Mutations in a minibinder against ribosomal protein uS10

Target, small ribosomal subunit protein uS10 from the TACK group: MTEILRIELVSVNPESLEKVSRMFKEIADKMGVRVKGPIPLPTKRLRVTALRNPSGEGTNRYDKYELRIHKRIIDIPNPDERYIRSIMGITLPDDVKISIVLM

Starting binder, 75 residues: SIRLLVYLLQFIRNNQKIGRRIYRMIERDEEKGKSYEEILRDLKELYEEVRPELSEESRRIVEKMIEMYEREVAQ

The site on the target combined helical residues (including E81, I84, R85, I87, M88 and G89), strand residues (L5, I98, I100 and L102) and loop residues (including I90, T91 and L92). The binder laid its helix 1 across this surface, with helix 2 beside target R85 and M88. All structures and binding effects described here were computed, and none was measured.

Each step mutated the parent, the best design up to that point, and was compared with it. Residues numbered above 75 belong to the target, and lower numbers belong to the binder unless marked otherwise.

Step 1. L5Q/L8E replaced two leucines in helix 1. L5 had packed against target E81, I84, R85 and M88, and L8 against M88. The predicted effect was strongly negative, and the parent was kept. The binder could no longer be placed reliably on the target. Polar side chains probably suited the nonpolar surface around M88 poorly, though the two mutations could not be separated.

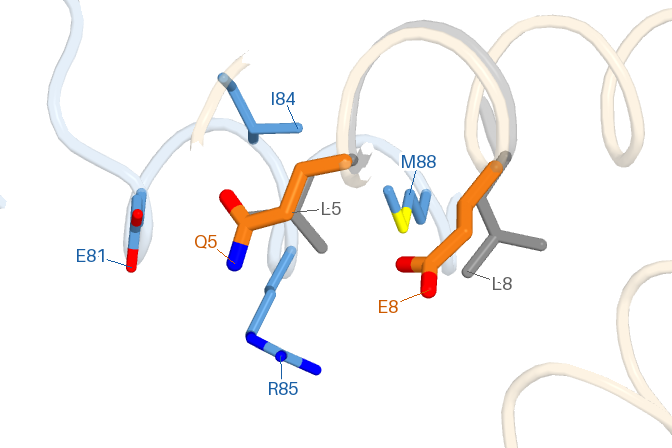
L5Q/L8E near target E81, I84, R85 and M88, with old side chains in gray, new ones in orange and target residues in blue. Dashes in these pictures mark polar contacts in a single prediction; the text counts only contacts that most of the models share.

Step 2. L8V/Q16I changed L8, which rested on M88, and Q16, which grazed T91 from helix 2. The calculation heavily disfavored the pair, and it was dropped. No dependable binding geometry emerged, so contacts offered no explanation. Valine's shorter reach or the loss of the glutamine amide may have contributed.

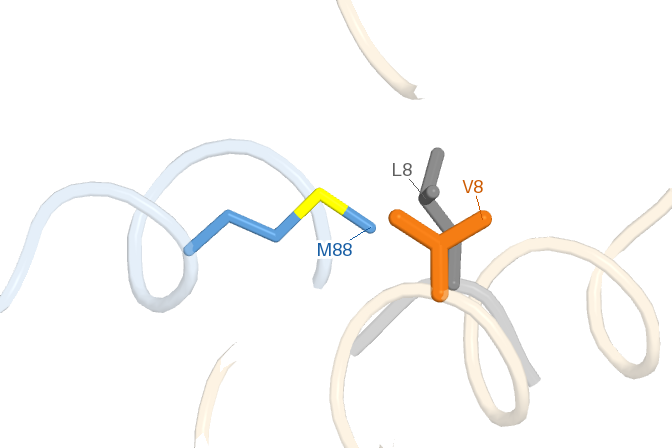
L8V beside target M88.

Step 3. R20K exchanged a helix 2 arginine that lightly touched M88, G89 and I90. The modelled interaction was essentially unchanged, and the parent stayed. K20 brushed M88, G89 and T91, while R13 gained a hydrogen bond to the I98 backbone. One long cationic side chain apparently served as well as another at this loose contact.

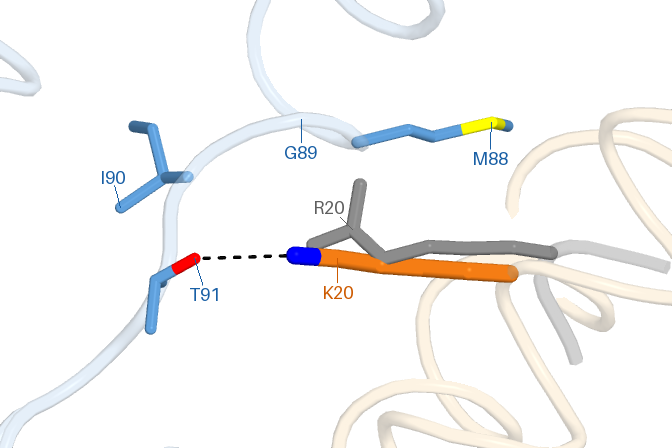
R20K with target M88, G89, I90 and T91.

Step 4. Y23V removed a helix 2 ring that lay against M88. The predicted effect was neutral, and the mutation was not adopted. V23 made only glancing contact with M88, and S1 lost its backbone hydrogen bond to E81. Neither original contact seemed essential in this parent.

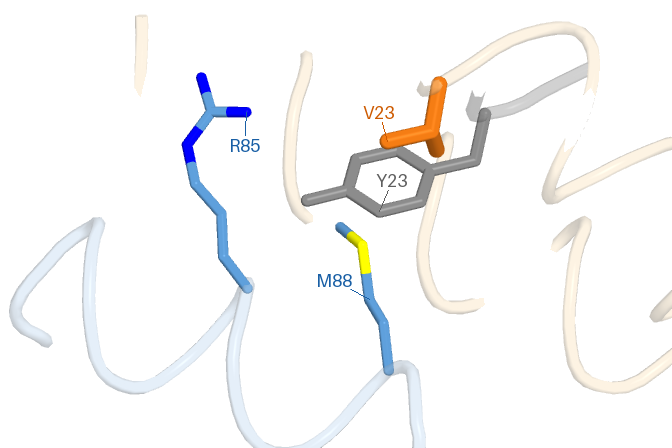
Y23V near target R85 and M88.

Step 5. F11L altered a helix 1 residue with no persistent target contact. The calculation favored it, and it became the parent. L11 also stayed clear of the target, and the salt bridge from E30 to R85 disappeared. The contacts did not explain the gain, which may have come indirectly from the binder's own packing.

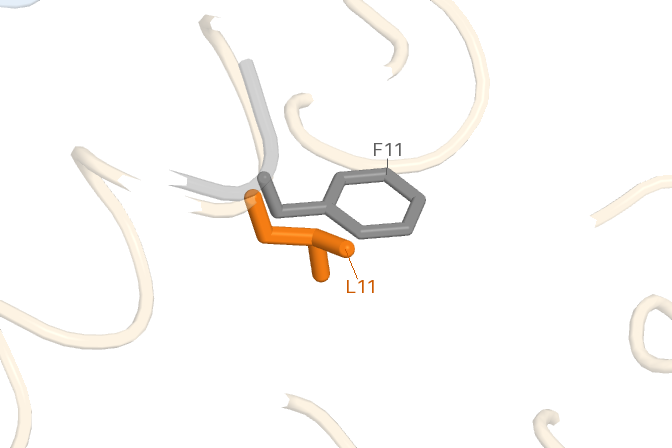
F11L, with no target residue close enough to be drawn.

Step 6. V6A/L9Y changed two helix 1 residues: V6, which packed on L102, and L9, which sat against I87, M88 and I100. The modelled interaction got weaker, so the parent was retained. A6 only skimmed target L5 and I100, while Y9 kept the leucine's partners and added I98. Q10 and R13 gained hydrogen bonds to the I98 and V96 backbones, respectively, but binder L5 and I12 came off M88. The lost nonpolar packing may have outweighed the new bonds.

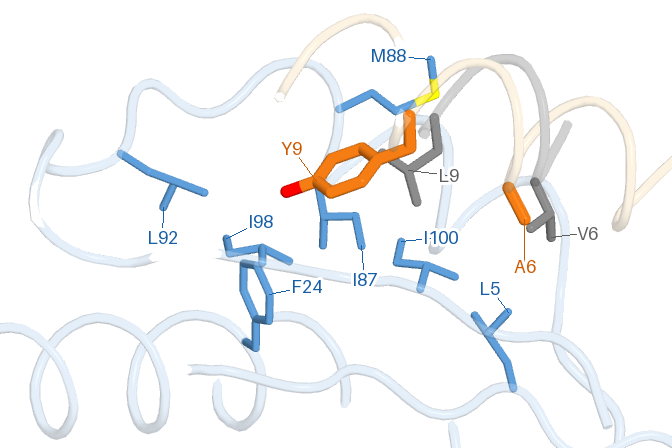
V6A/L9Y with target L5, F24, I87, M88, L92, I98 and I100.

Step 7. R3F/L9M replaced R3, which leaned on L102 from helix 1, and L9, the partner of I87, M88 and I100. The pair was expected to reduce affinity sharply and was discarded. The model gave no trustworthy complex. Both new residues were hydrophobic, which suggested that nonpolar character alone was insufficient, but the responsible mutation was not identified.

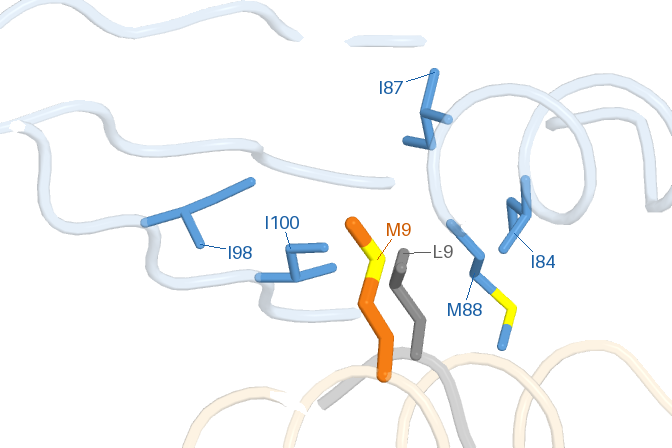
L9M among target I84, I87, M88, I98 and I100.

Step 8. R3S/Y23A shortened R3, which touched L102, and Y23, which in this parent hydrogen-bonded to R85 and packed on M88. The predicted effect was negative, and the parent stood. S3 hardly reached L102, A23 had no lasting target contact, and the salt bridge from E27 to R85 was lost. Since valine had been tolerated at position 23, the cost may have come from trimming it further, from R3S, or from both.

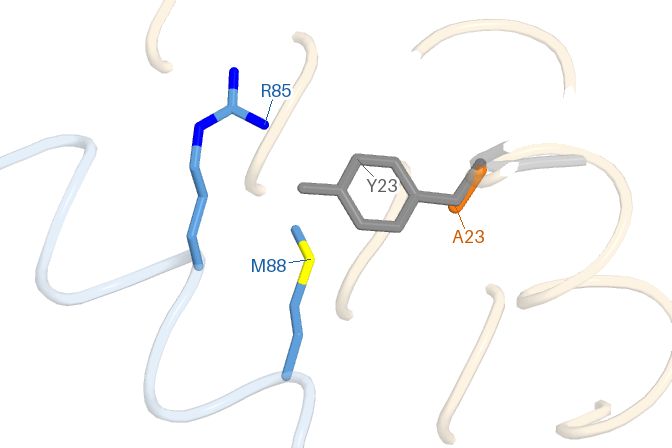
Y23A near target R85 and M88.

Step 9. R3M/L5E changed R3, next to L102, and binder L5, which packed against E81, R85 and M88. The modelled interaction became much weaker, and neither mutation was kept. M3 only grazed L102. E5 retained the leucine's packing, added I84 and formed a salt bridge with R85, but also lay close to the like charge of E81. L8 gained packing on M88, while I2 left D80, V6 left L102 and E27 lost its bridge to R85. Charge repulsion plausibly contributed, although L5E was not tested alone.

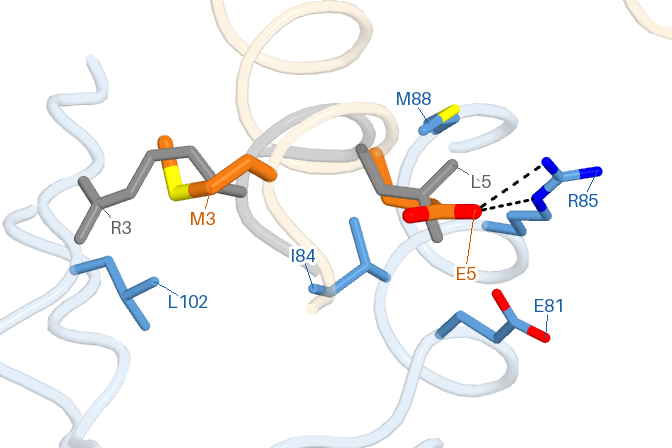
R3M/L5E with target E81, I84, R85, M88 and L102.

Step 10. V6A, now by itself, trimmed the valine that packed on L102. It was disfavored by the calculation and set aside. A6 made only faint contact with target L5 and I100, and I2 lost its packing on D80. Alanine was probably too small to cover this strand surface. V6A could therefore have accounted for the loss in step 6, leaving the effect of L9Y uncertain.

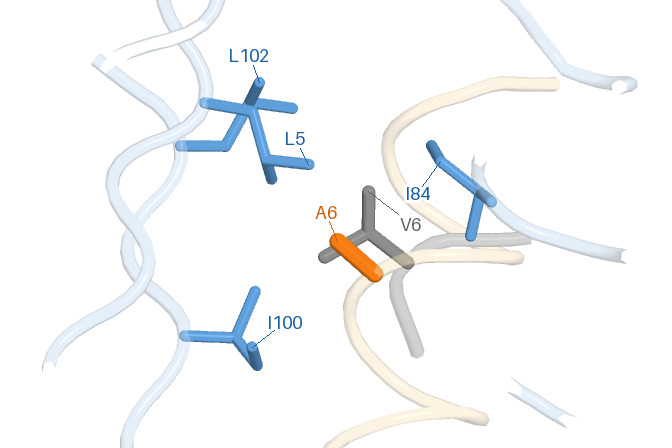
V6A facing target L5, I84, I100 and L102.

Step 11. L5M/L9I substituted binder L5, against E81, R85 and M88, and L9, against I87, M88 and I100. A large negative effect was predicted, and the parent remained. The calculation could not settle on a bound arrangement. Size and hydrophobicity had changed little, so leucine's shape may have mattered at one or both positions.

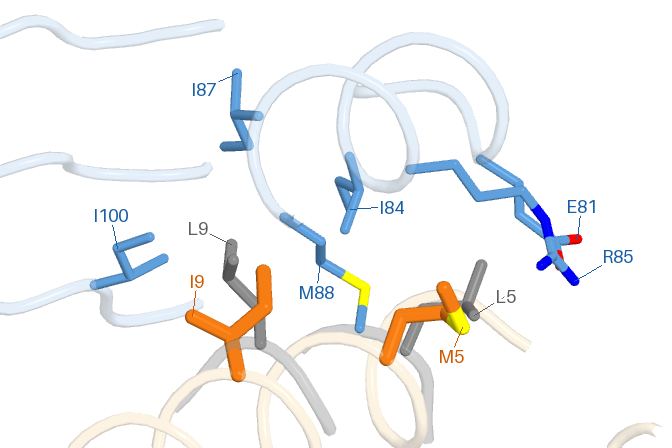
L5M/L9I with target E81, I84, R85, I87, M88 and I100.

Step 12. I12V/R13M changed neighbors in helix 1. I12 had packed on M88, while R13 had packed on I98 and hydrogen-bonded to the I90 backbone. The pair was expected to enhance affinity greatly and was carried forward. V12 still met M88, and M13 lay against L92, I98 and I100. Q16 gained a hydrogen bond to the I90 backbone, and R20 packed on G89 and bonded to its backbone. Meanwhile I2 and R3 left L102, and E27 lost its bridge to R85. Methionine likely matched the nonpolar patch better than a charged arginine, but neither mutation was isolated.

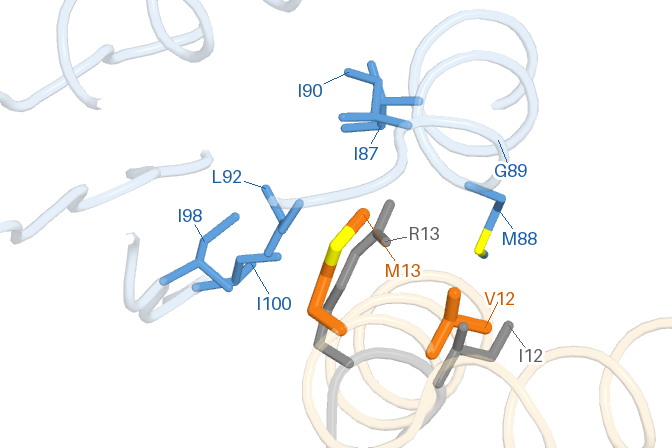
I12V/R13M with target I87, M88, G89, I90, L92, I98 and I100.

Step 13. L8I/R20F replaced L8, by now only skimming M88, and R20, which packed on G89 and hydrogen-bonded to the backbone of M88, G89 and I90. Predicted affinity stayed about level, so the parent was kept. I8, F20 and M13 all packed on M88, and R3 regained L102. The arginine's hydrogen bonds went, as did the bond from Q16 to I90. Added packing may have offset the lost polar contacts.

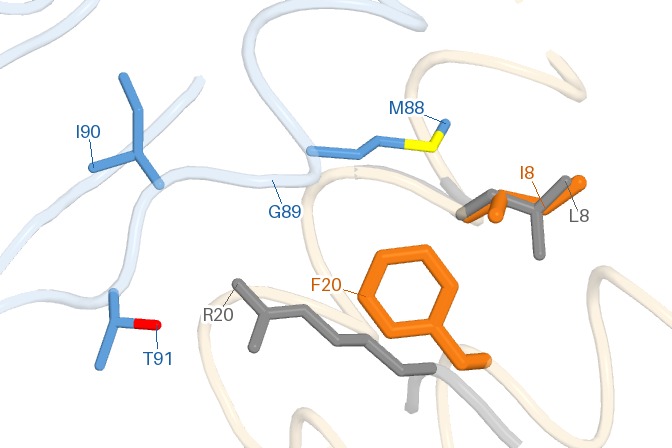
L8I/R20F near target M88, G89, I90 and T91.

Step 14. V12W put a large aromatic in place of the valine resting on M88. The calculation strongly disfavored it, and it was not retained. W12 packed on M88 and G89 and hydrogen-bonded to the M88 backbone. However, V6 came off target L5, and the bonds from Q16 to I90 and from R20 to M88 were lost. The bulky ring probably displaced its neighbors from a closely fitted surface.

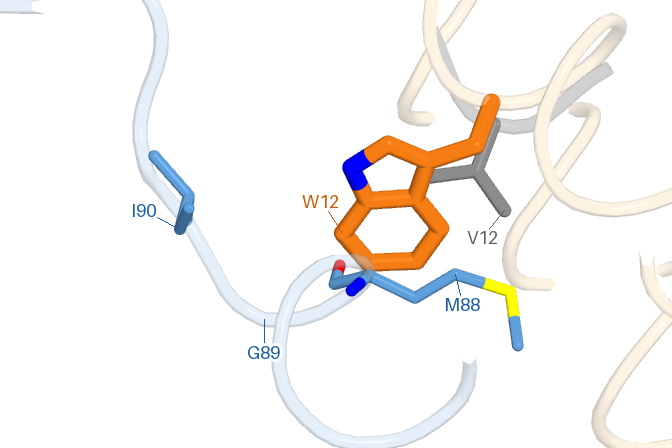
V12W against target M88, G89 and I90.

Step 15. V6F enlarged a residue that packed on target L5 and L102. The modelled interaction weakened, and valine stayed. F6 kept both partners and added I100 and V101, and E27 regained its bridge to R85. These extra contacts did not explain the loss. Taken with V6A, the result suggested a space suited to a medium-sized side chain.

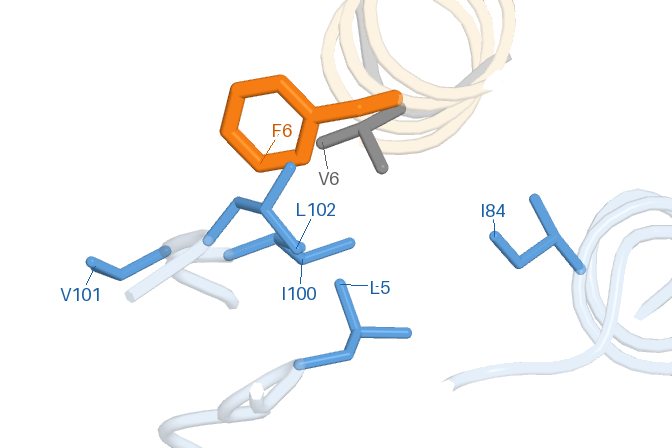
V6F with target L5, I84, I100, V101 and L102.

Step 16. L5I/M13L changed binder L5, then against E81 and R85, and M13, against L92, I98 and I100. The predicted effect was strongly negative, and the pair was rejected. I5 added I84 and M88, and Y23 packed on R85, but L13 did not reach L92 and Q16 lost its bond to I90. Leucine's shorter reach at position 13 or isoleucine's branching close to the backbone at position 5 may have spoiled the fit.

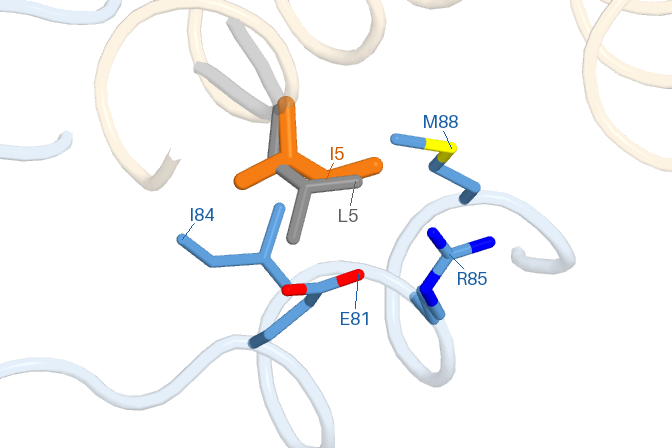
L5I with target E81, I84, R85 and M88.

Step 17. R20K/Y23F altered two helix 2 residues. R20 had packed on G89 and bonded to the backbone from M88 to I90, while Y23 had hydrogen-bonded to R85 and packed on M88. The modelled interaction got stronger, giving a new parent. K20 kept the G89 packing and the I90 bond, and F23 packed on both R85 and M88. L8 settled onto M88, and Q16 packed on L92 and bonded to its backbone. Helix 2 may have seated better without the tyrosine hydroxyl. R20K alone had been neutral, but in a different parent, so Y23F could not be given sole credit.

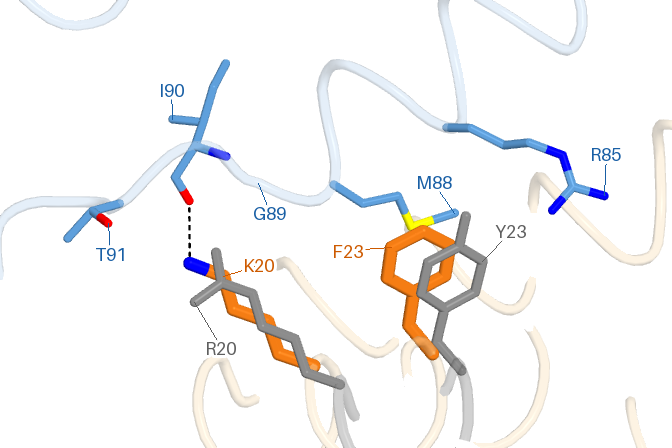
R20K/Y23F with target R85, M88, G89, I90 and T91.

Step 18. Q10N shortened a helix 1 glutamine that packed on I100 and hydrogen-bonded to its backbone. The mutation was expected to reduce affinity, and the parent was kept. N10 preserved the bond but not the packing. M13 came off I100, Q16 lost its packing on L92, and K20 traded its I90 bond for one to T91. Keeping the bond with a shorter side chain may have pulled the binder out of its better position.

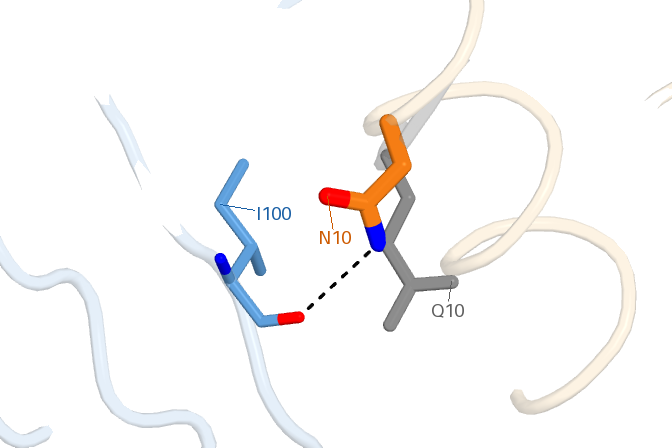
Q10N beside target I100.

The best design came from step 17 and carried F11L/I12V/R13M/R20K/Y23F. Its interface was modelled with confidence, and its predicted binding was much stronger than that of the starting binder.

Final sequence: SIRLLVYLLQLVMNNQKIGKRIFRMIERDEEKGKSYEEILRDLKELYEEVRPELSEESRRIVEKMIEMYEREVAQ

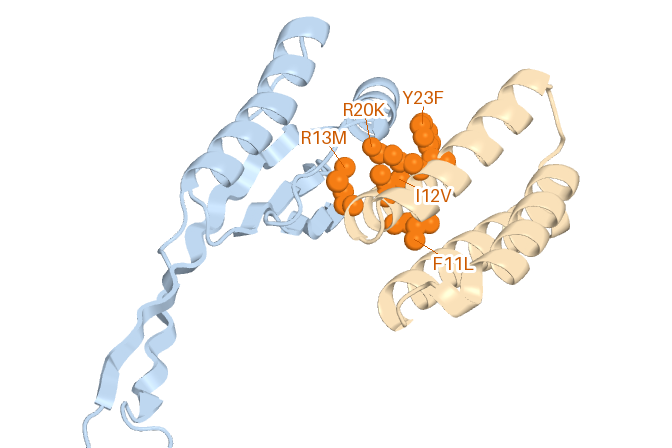
The final complex, with the target in pale blue, the binder in pale orange and side chains that differ from the start as orange spheres.

Against this target, the predictions favored a closely fitted, mostly nonpolar face on helix 1. They favored leucine at binder position 5, against E81 and R85, and at position 9, against I84, I87, M88 and I100, although replacements at both were tested only in pairs. Position 6 did best with valine against target L5 and L102. Target M88 was best covered by leucine or possibly isoleucine at position 8 and a compact residue at position 12. The largest predicted gain came when V12 arrived together with M13, whose long, uncharged side chain reached L92, I98 and I100.

Around that core, the calculations favored glutamine at position 10, long enough both to pack on I100 and to bond to its backbone. In helix 2, the best design used Q16 and K20 to bond to the backbone of the target loop and F23 to cover R85 and M88, though positions 20 and 23 tolerated some variety. Leucine was preferred to phenylalanine at position 11, away from the interface.

The predictions argued against alanine or phenylalanine at position 6, tryptophan at position 12 and asparagine at position 10. Less certainly, they argued against polar or acidic residues at positions 5 and 8, including an acid beside target E81. Extra contacts and salt bridges to R85 were not in themselves signs of stronger predicted binding.